The starting design is a three-helix minibinder of 64 residues that lies against helices and a loop of its target, a MarR family winged helix-turn-helix transcriptional regulator from Vibrio.

Target sequence: MNRNSLEQQIAHLTQSIRENISKDLIKRGITLTFYQSLVLFRVAEKTPCTAHDVVVTTKKDKAQITRLVNDLIAIGYLDREPNPADKRQLLLTLTAEGQECYEEIRAIRQKISEKMTQGIAPEQQQQMLSWIQVMENNLSH

Starting sequence: MPSPEERRERALEMLEQLRAALDAEDPEAYADFFGGDPDDPDAKHMARRLREIRDELVRELEAQ

The binder's first helix covers target Ile26 and the following loop, its second offers backbone hydrogen bonds, and its third runs along target Glu19, Lys23 and Lys27. All structures and changes in binding described here come from computation, not experiment. Each round mutates the template, the best design so far.

In round one, predicted binding shrinks sharply for the p.Leu15Lys variant. Binder Leu15 rests against target Ile26, whereas the lysine variant cannot be placed reliably. A charge is probably ill suited to this hydrophobic contact.

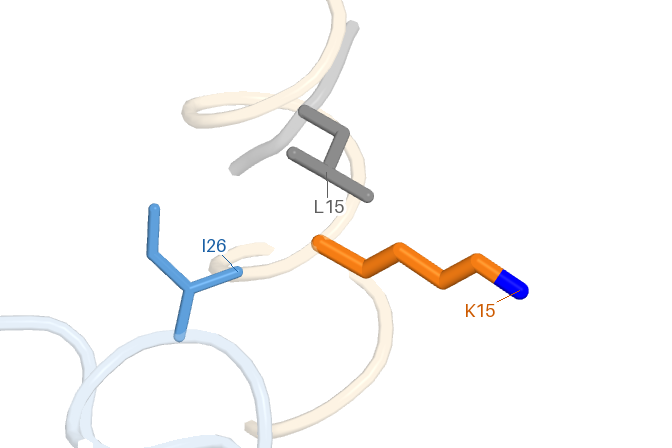
The p.Leu15Lys variant is laid onto the earlier pose beside target Ile26, with the old side chain gray, the new one orange and target residues blue. The close-ups each come from a single predicted structure, whose polar contacts are dashed; the text follows the consensus of the predictions, so the two can differ.

The p.Gly35Asp variant of round two loses predicted strength against the template. Binder Gly35 hydrogen-bonds to target Arg18 through its backbone. Aspartate instead forms a salt bridge with Arg18, hydrogen-bonds to target Tyr35 and touches target Phe34. These gains do not pay off, perhaps because the loop needs glycine's conformational freedom.

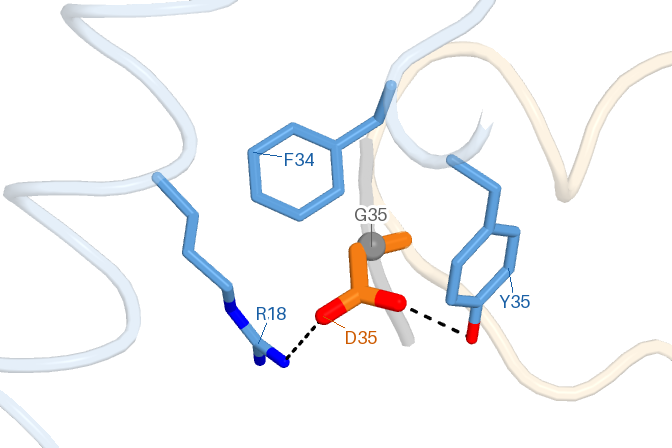
The p.Gly35Asp mutation is shown with target Arg18, Phe34 and Tyr35.

In round three, modelling indicates that p.Glu60Gln leaves the interface about as strong as before. The salt bridge to target Lys27 becomes a hydrogen bond, so a neutral polar partner appears sufficient. The template keeps its glutamate.

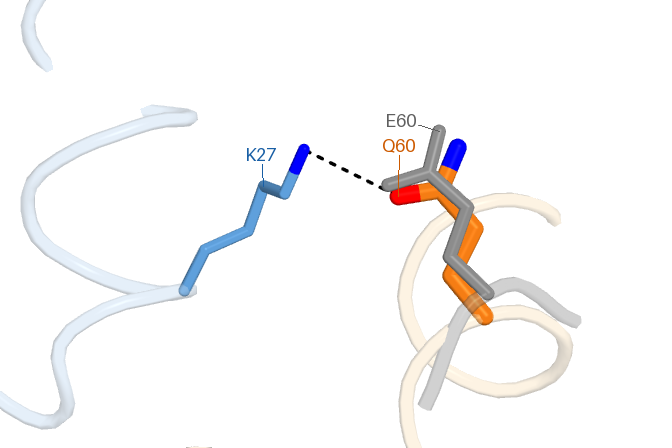
The p.Glu60Gln mutation is shown with target Lys27.

With p.Arg7Ser in place in round four, the target is predicted to be engaged far worse. Binder Arg7 lies along target Arg28, hydrogen-bonds to its backbone and pairs with target Glu104. Serine has neither the reach nor the charge for this, and no dependable pose emerges.

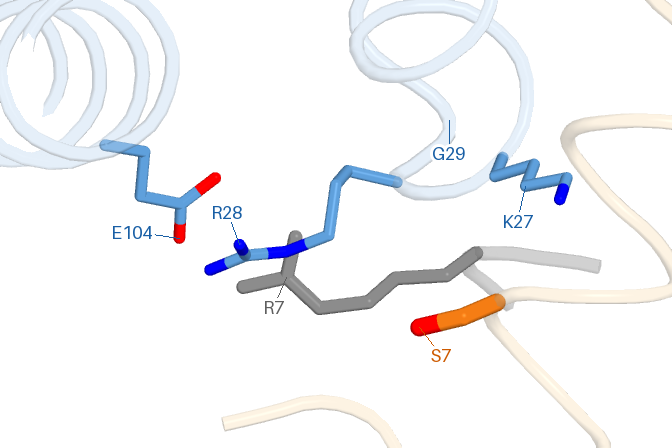
The p.Arg7Ser mutation is shown with target Lys27, Arg28, Gly29 and Glu104.

Round five combines p.Phe33Met and p.Leu57Ile, and the computed effect on binding is unfavorable. Methionine keeps the backbone hydrogen bond to target Ser22 and adds one to target Phe34, while isoleucine still meets target Lys23, Ile26 and Lys27. Binder Gly35 switches its hydrogen bond from target Arg18 to Gln15. These contacts do not clearly explain the decline or assign it to either mutation.

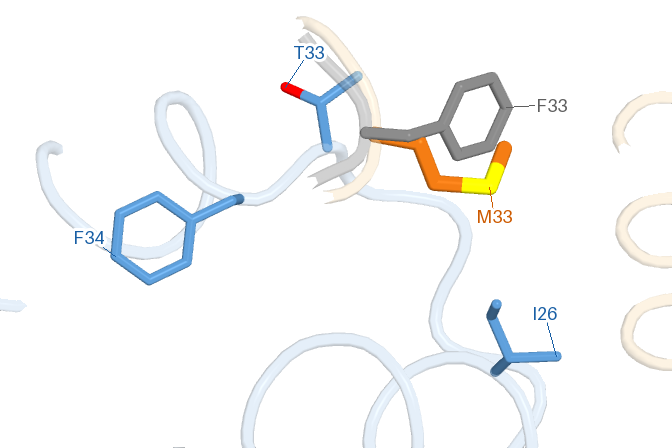
The p.Phe33Met mutation is shown with target Ile26, Thr33 and Phe34.

Once p.Ala43Val is introduced in round six, the binder is expected to hold the target more tightly. Neither residue makes steady target contact, although binder Phe34 now also reaches target Lys23. The effect is presumably indirect, perhaps through the way the third helix settles. This variant becomes the template.

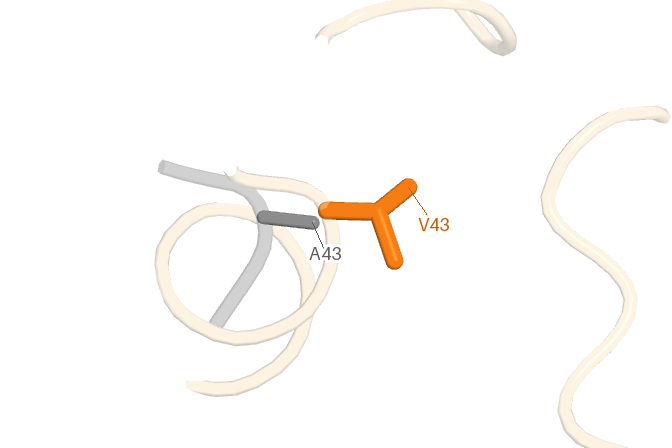
The p.Ala43Val mutation is shown, with no target residue close enough to draw.

For round seven's pair, p.Arg10Asn and p.Phe34His, predicted binding falls steeply. Asparagine preserves the contacts with target Gly29 and Thr31. Binder Phe34, however, lies across target Glu19, Ser22, Lys23 and Ile26 with its backbone bonded to Gln15, whereas histidine only grazes the target. The smaller, more polar ring is the likelier cause, though it is not tested alone.

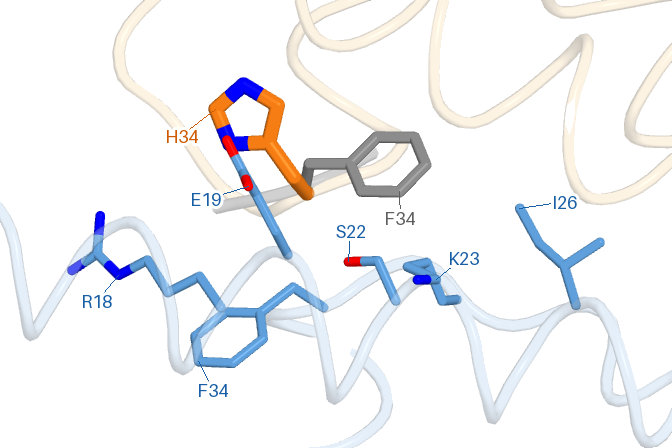
The p.Phe34His mutation is shown with target Arg18, Glu19, Ser22, Lys23, Ile26 and Phe34.

In round eight, the variant carrying p.Gln17Arg, p.His45Arg and p.Asp55Glu gains predicted strength over the template. None of these positions steadily touches the target, before or after. Elsewhere, binder Asp32 and Gly36 gain backbone hydrogen bonds to target Tyr35 and Asp32 meets target Thr33, while binder Met14 leaves target Ile26. The new residues generally favor helices and may steady the fold, but their contributions cannot be separated. All three enter the template.

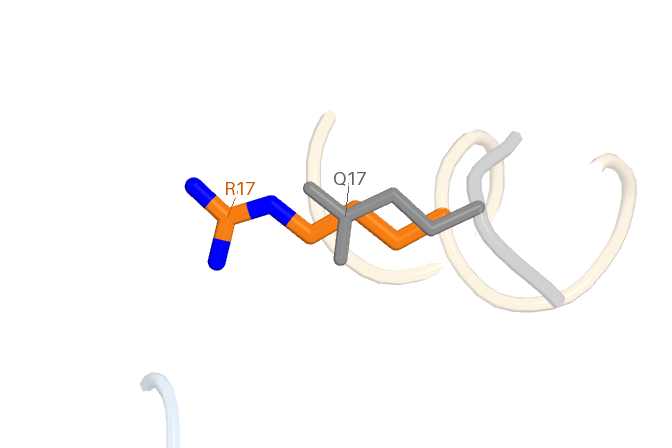
The p.Gln17Arg mutation is shown, with no target residue near enough to appear.

According to the model, p.Arg49Lys in round nine leaves binding essentially intact. Lysine retains the salt bridge to target Glu19, lies against that residue and avoids arginine's close approach to the like-charged target Lys23. Either cation seems to serve, and arginine stays.

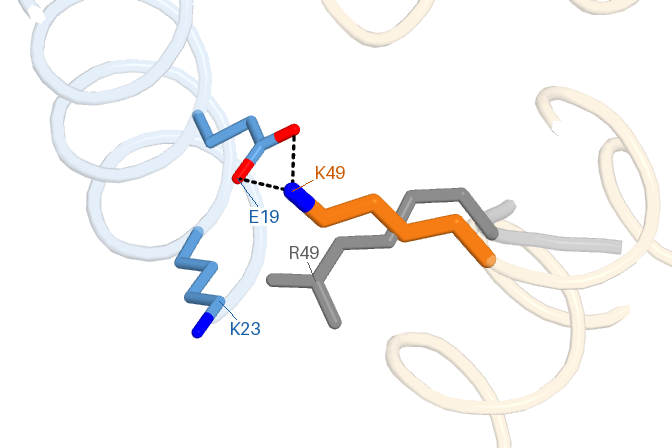
The p.Arg49Lys mutation is shown with target Glu19 and Lys23.

With p.Ala11Lys in round ten, predicted engagement of the target is much poorer. Alanine fits against target Ile26, and lysine extends to target Lys27 as well. Despite some new contacts elsewhere, binder Arg7 no longer lies along target Arg28, and binder Met14 loses target Leu32. A long cation near a basic patch plausibly unsettles the first helix.

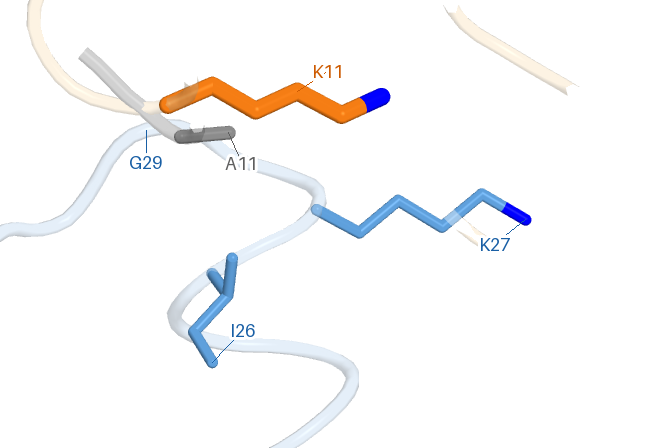
The p.Ala11Lys mutation is shown with target Ile26, Lys27 and Gly29.

Round eleven pairs p.Met14Asn with p.Glu60Asp, to the detriment of computed binding. Aspartate keeps the salt bridge to target Lys27. Asparagine trades methionine's packing against target Thr31 and Leu32 for contact with target Ile26 and hydrogen bonds to the backbone of Ile26 and Ile30. Binder Arg7 and Ala11 also lose packing. Polar bonds may be a poor substitute for nonpolar cover here, although the shorter acid could share the blame.

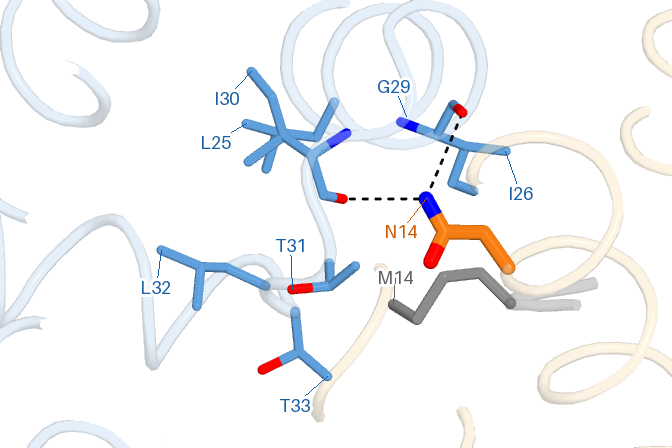
The p.Met14Asn mutation is shown with target Leu25, Ile26 and the stretch from Gly29 to Thr33.

When round twelve introduces p.Gly35Ile, the binder is expected to bind far more loosely. Glycine's backbone hydrogen bonds to target Arg18 and Tyr35 give way to a contact with target Ser22. The pose shifts, and binder Asp32 loses its hold on target Tyr35. As with aspartate, the loop seems to accommodate a side chain poorly.

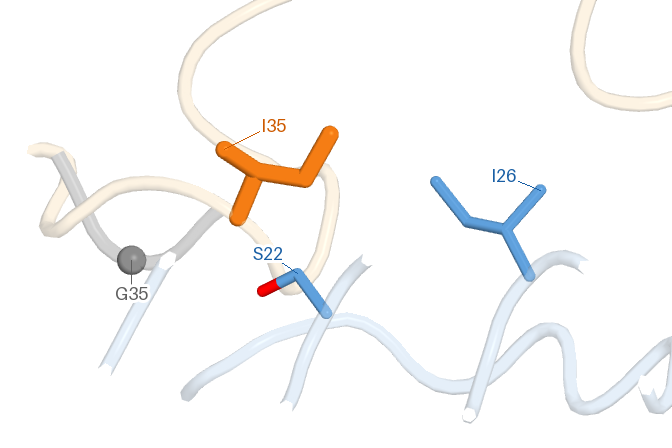
The p.Gly35Ile mutation is shown with target Ser22 and Ile26, the old binder laid onto the new pose.

In round thirteen, predicted binding drops greatly for the combination of p.Leu15Phe, p.Asp32Ile and p.Leu57Pro. No credible pose remains. In the template, both leucines meet target Ile26, and Asp32 bonds to the backbone of target Phe34 and Tyr35 and pairs with target Arg67. Crowding by phenylalanine, loss of the acid and helix disruption by proline are all possible causes.

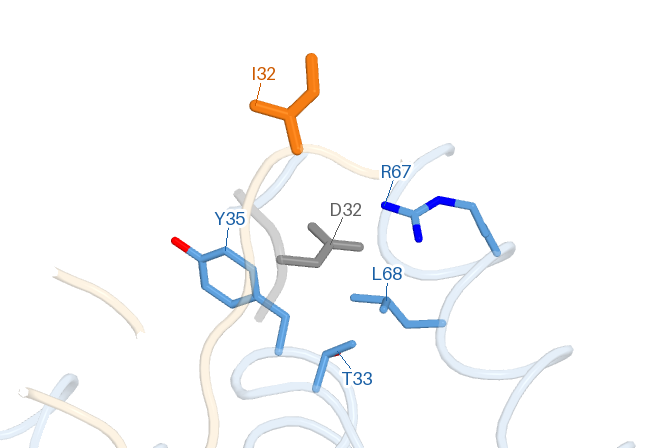
The p.Asp32Ile mutation, laid onto the earlier pose, is shown with target Thr33, Tyr35, Arg67 and Leu68.

Round fourteen repeats p.Arg7Ser on the current template, and the interaction loses much of its predicted strength. Serine merely brushes target Arg28 and Gly29, without the backbone hydrogen bond or the salt bridge to target Glu104. Those interactions apparently outweigh any repulsion between binder Arg7 and target Arg28.

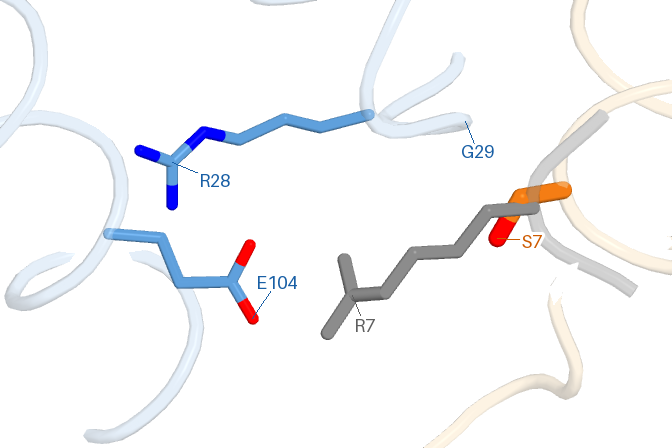
The p.Arg7Ser mutation is shown with target Arg28, Gly29 and Glu104.

In round fifteen, modelling suggests that p.Gly35Ser, p.Glu56Asp and p.Glu60Pro together weaken the interface severely. The variant's placement is too uncertain to assign contacts. It alters both the loop glycine and the glutamates paired with target Lys23 and Lys27, and it puts proline in a helix, so no single cause can be identified.

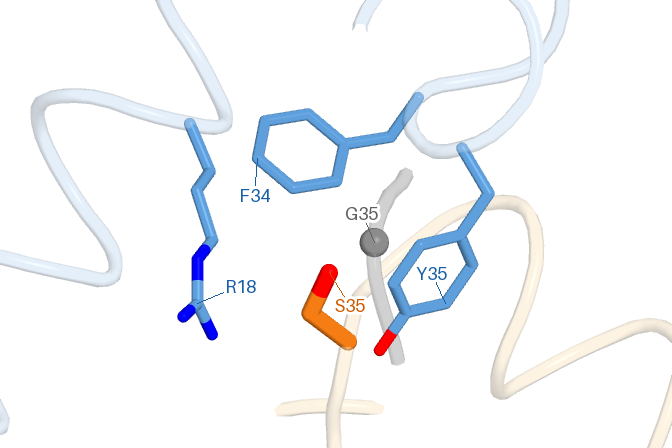
The p.Gly35Ser mutation is shown with target Arg18, Phe34 and Tyr35.

With p.Leu12Phe and p.Glu28Arg in round sixteen, the target is predicted to be engaged better than by the template. Neither position makes steady target contact in either form. Binder Tyr30 now touches and hydrogen-bonds to target Gln15, and Met14 regains target Ile26, while binder Ala11 and Asp32 give up contacts. A subtle reseating of the helices may be responsible, and both mutations are kept.

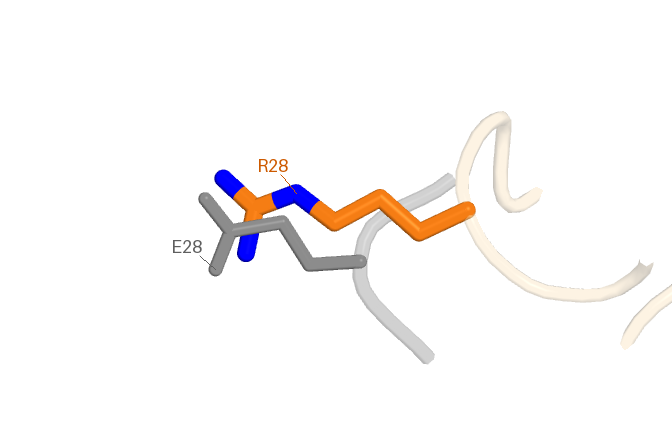
The p.Glu28Arg mutation is shown, with no target residue within drawing distance.

This variant is the best overall, with a confidently modelled interface and far better predicted binding than the start. It carries p.Leu12Phe, p.Gln17Arg, p.Glu28Arg, p.Ala43Val, p.His45Arg and p.Asp55Glu.

Final sequence: MPSPEERRERAFEMLERLRAALDAEDPRAYADFFGGDPDDPDVKRMARRLREIREELVRELEAQ

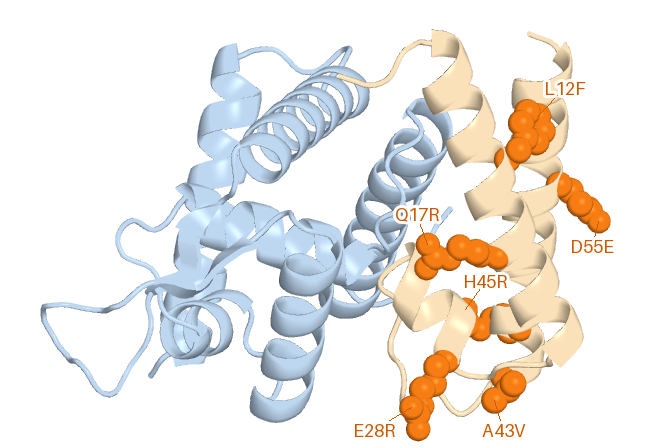
The final complex is shown with the target pale blue, the binder pale orange and side chains that differ from the start as orange spheres.

Against this target, the predictions favor nonpolar cover over Ile26 and its neighbors, supplied by binder Met14, Leu15, Phe34 and Leu57, with a small residue at position 11. They favor arginine at binder position 7, reaching target Glu104 and the Arg28 backbone, and glycine at position 35, whose backbone bonds to target Arg18 and Tyr35. The binder's third helix is more tolerant: arginine or lysine at 49 suits target Glu19, and glutamate or glutamine at 60 suits target Lys27. The predictions disfavor lysine beside target Ile26, shortening binder Arg7 to serine and adding a side chain at 35. Less certainly, because these changes come in combinations, they disfavor polar replacements at binder positions 14 and 34 and proline in the third helix. Every predicted gain comes from positions without steady target contact, which argues for preserving the contacting residues while refining the scaffold behind them.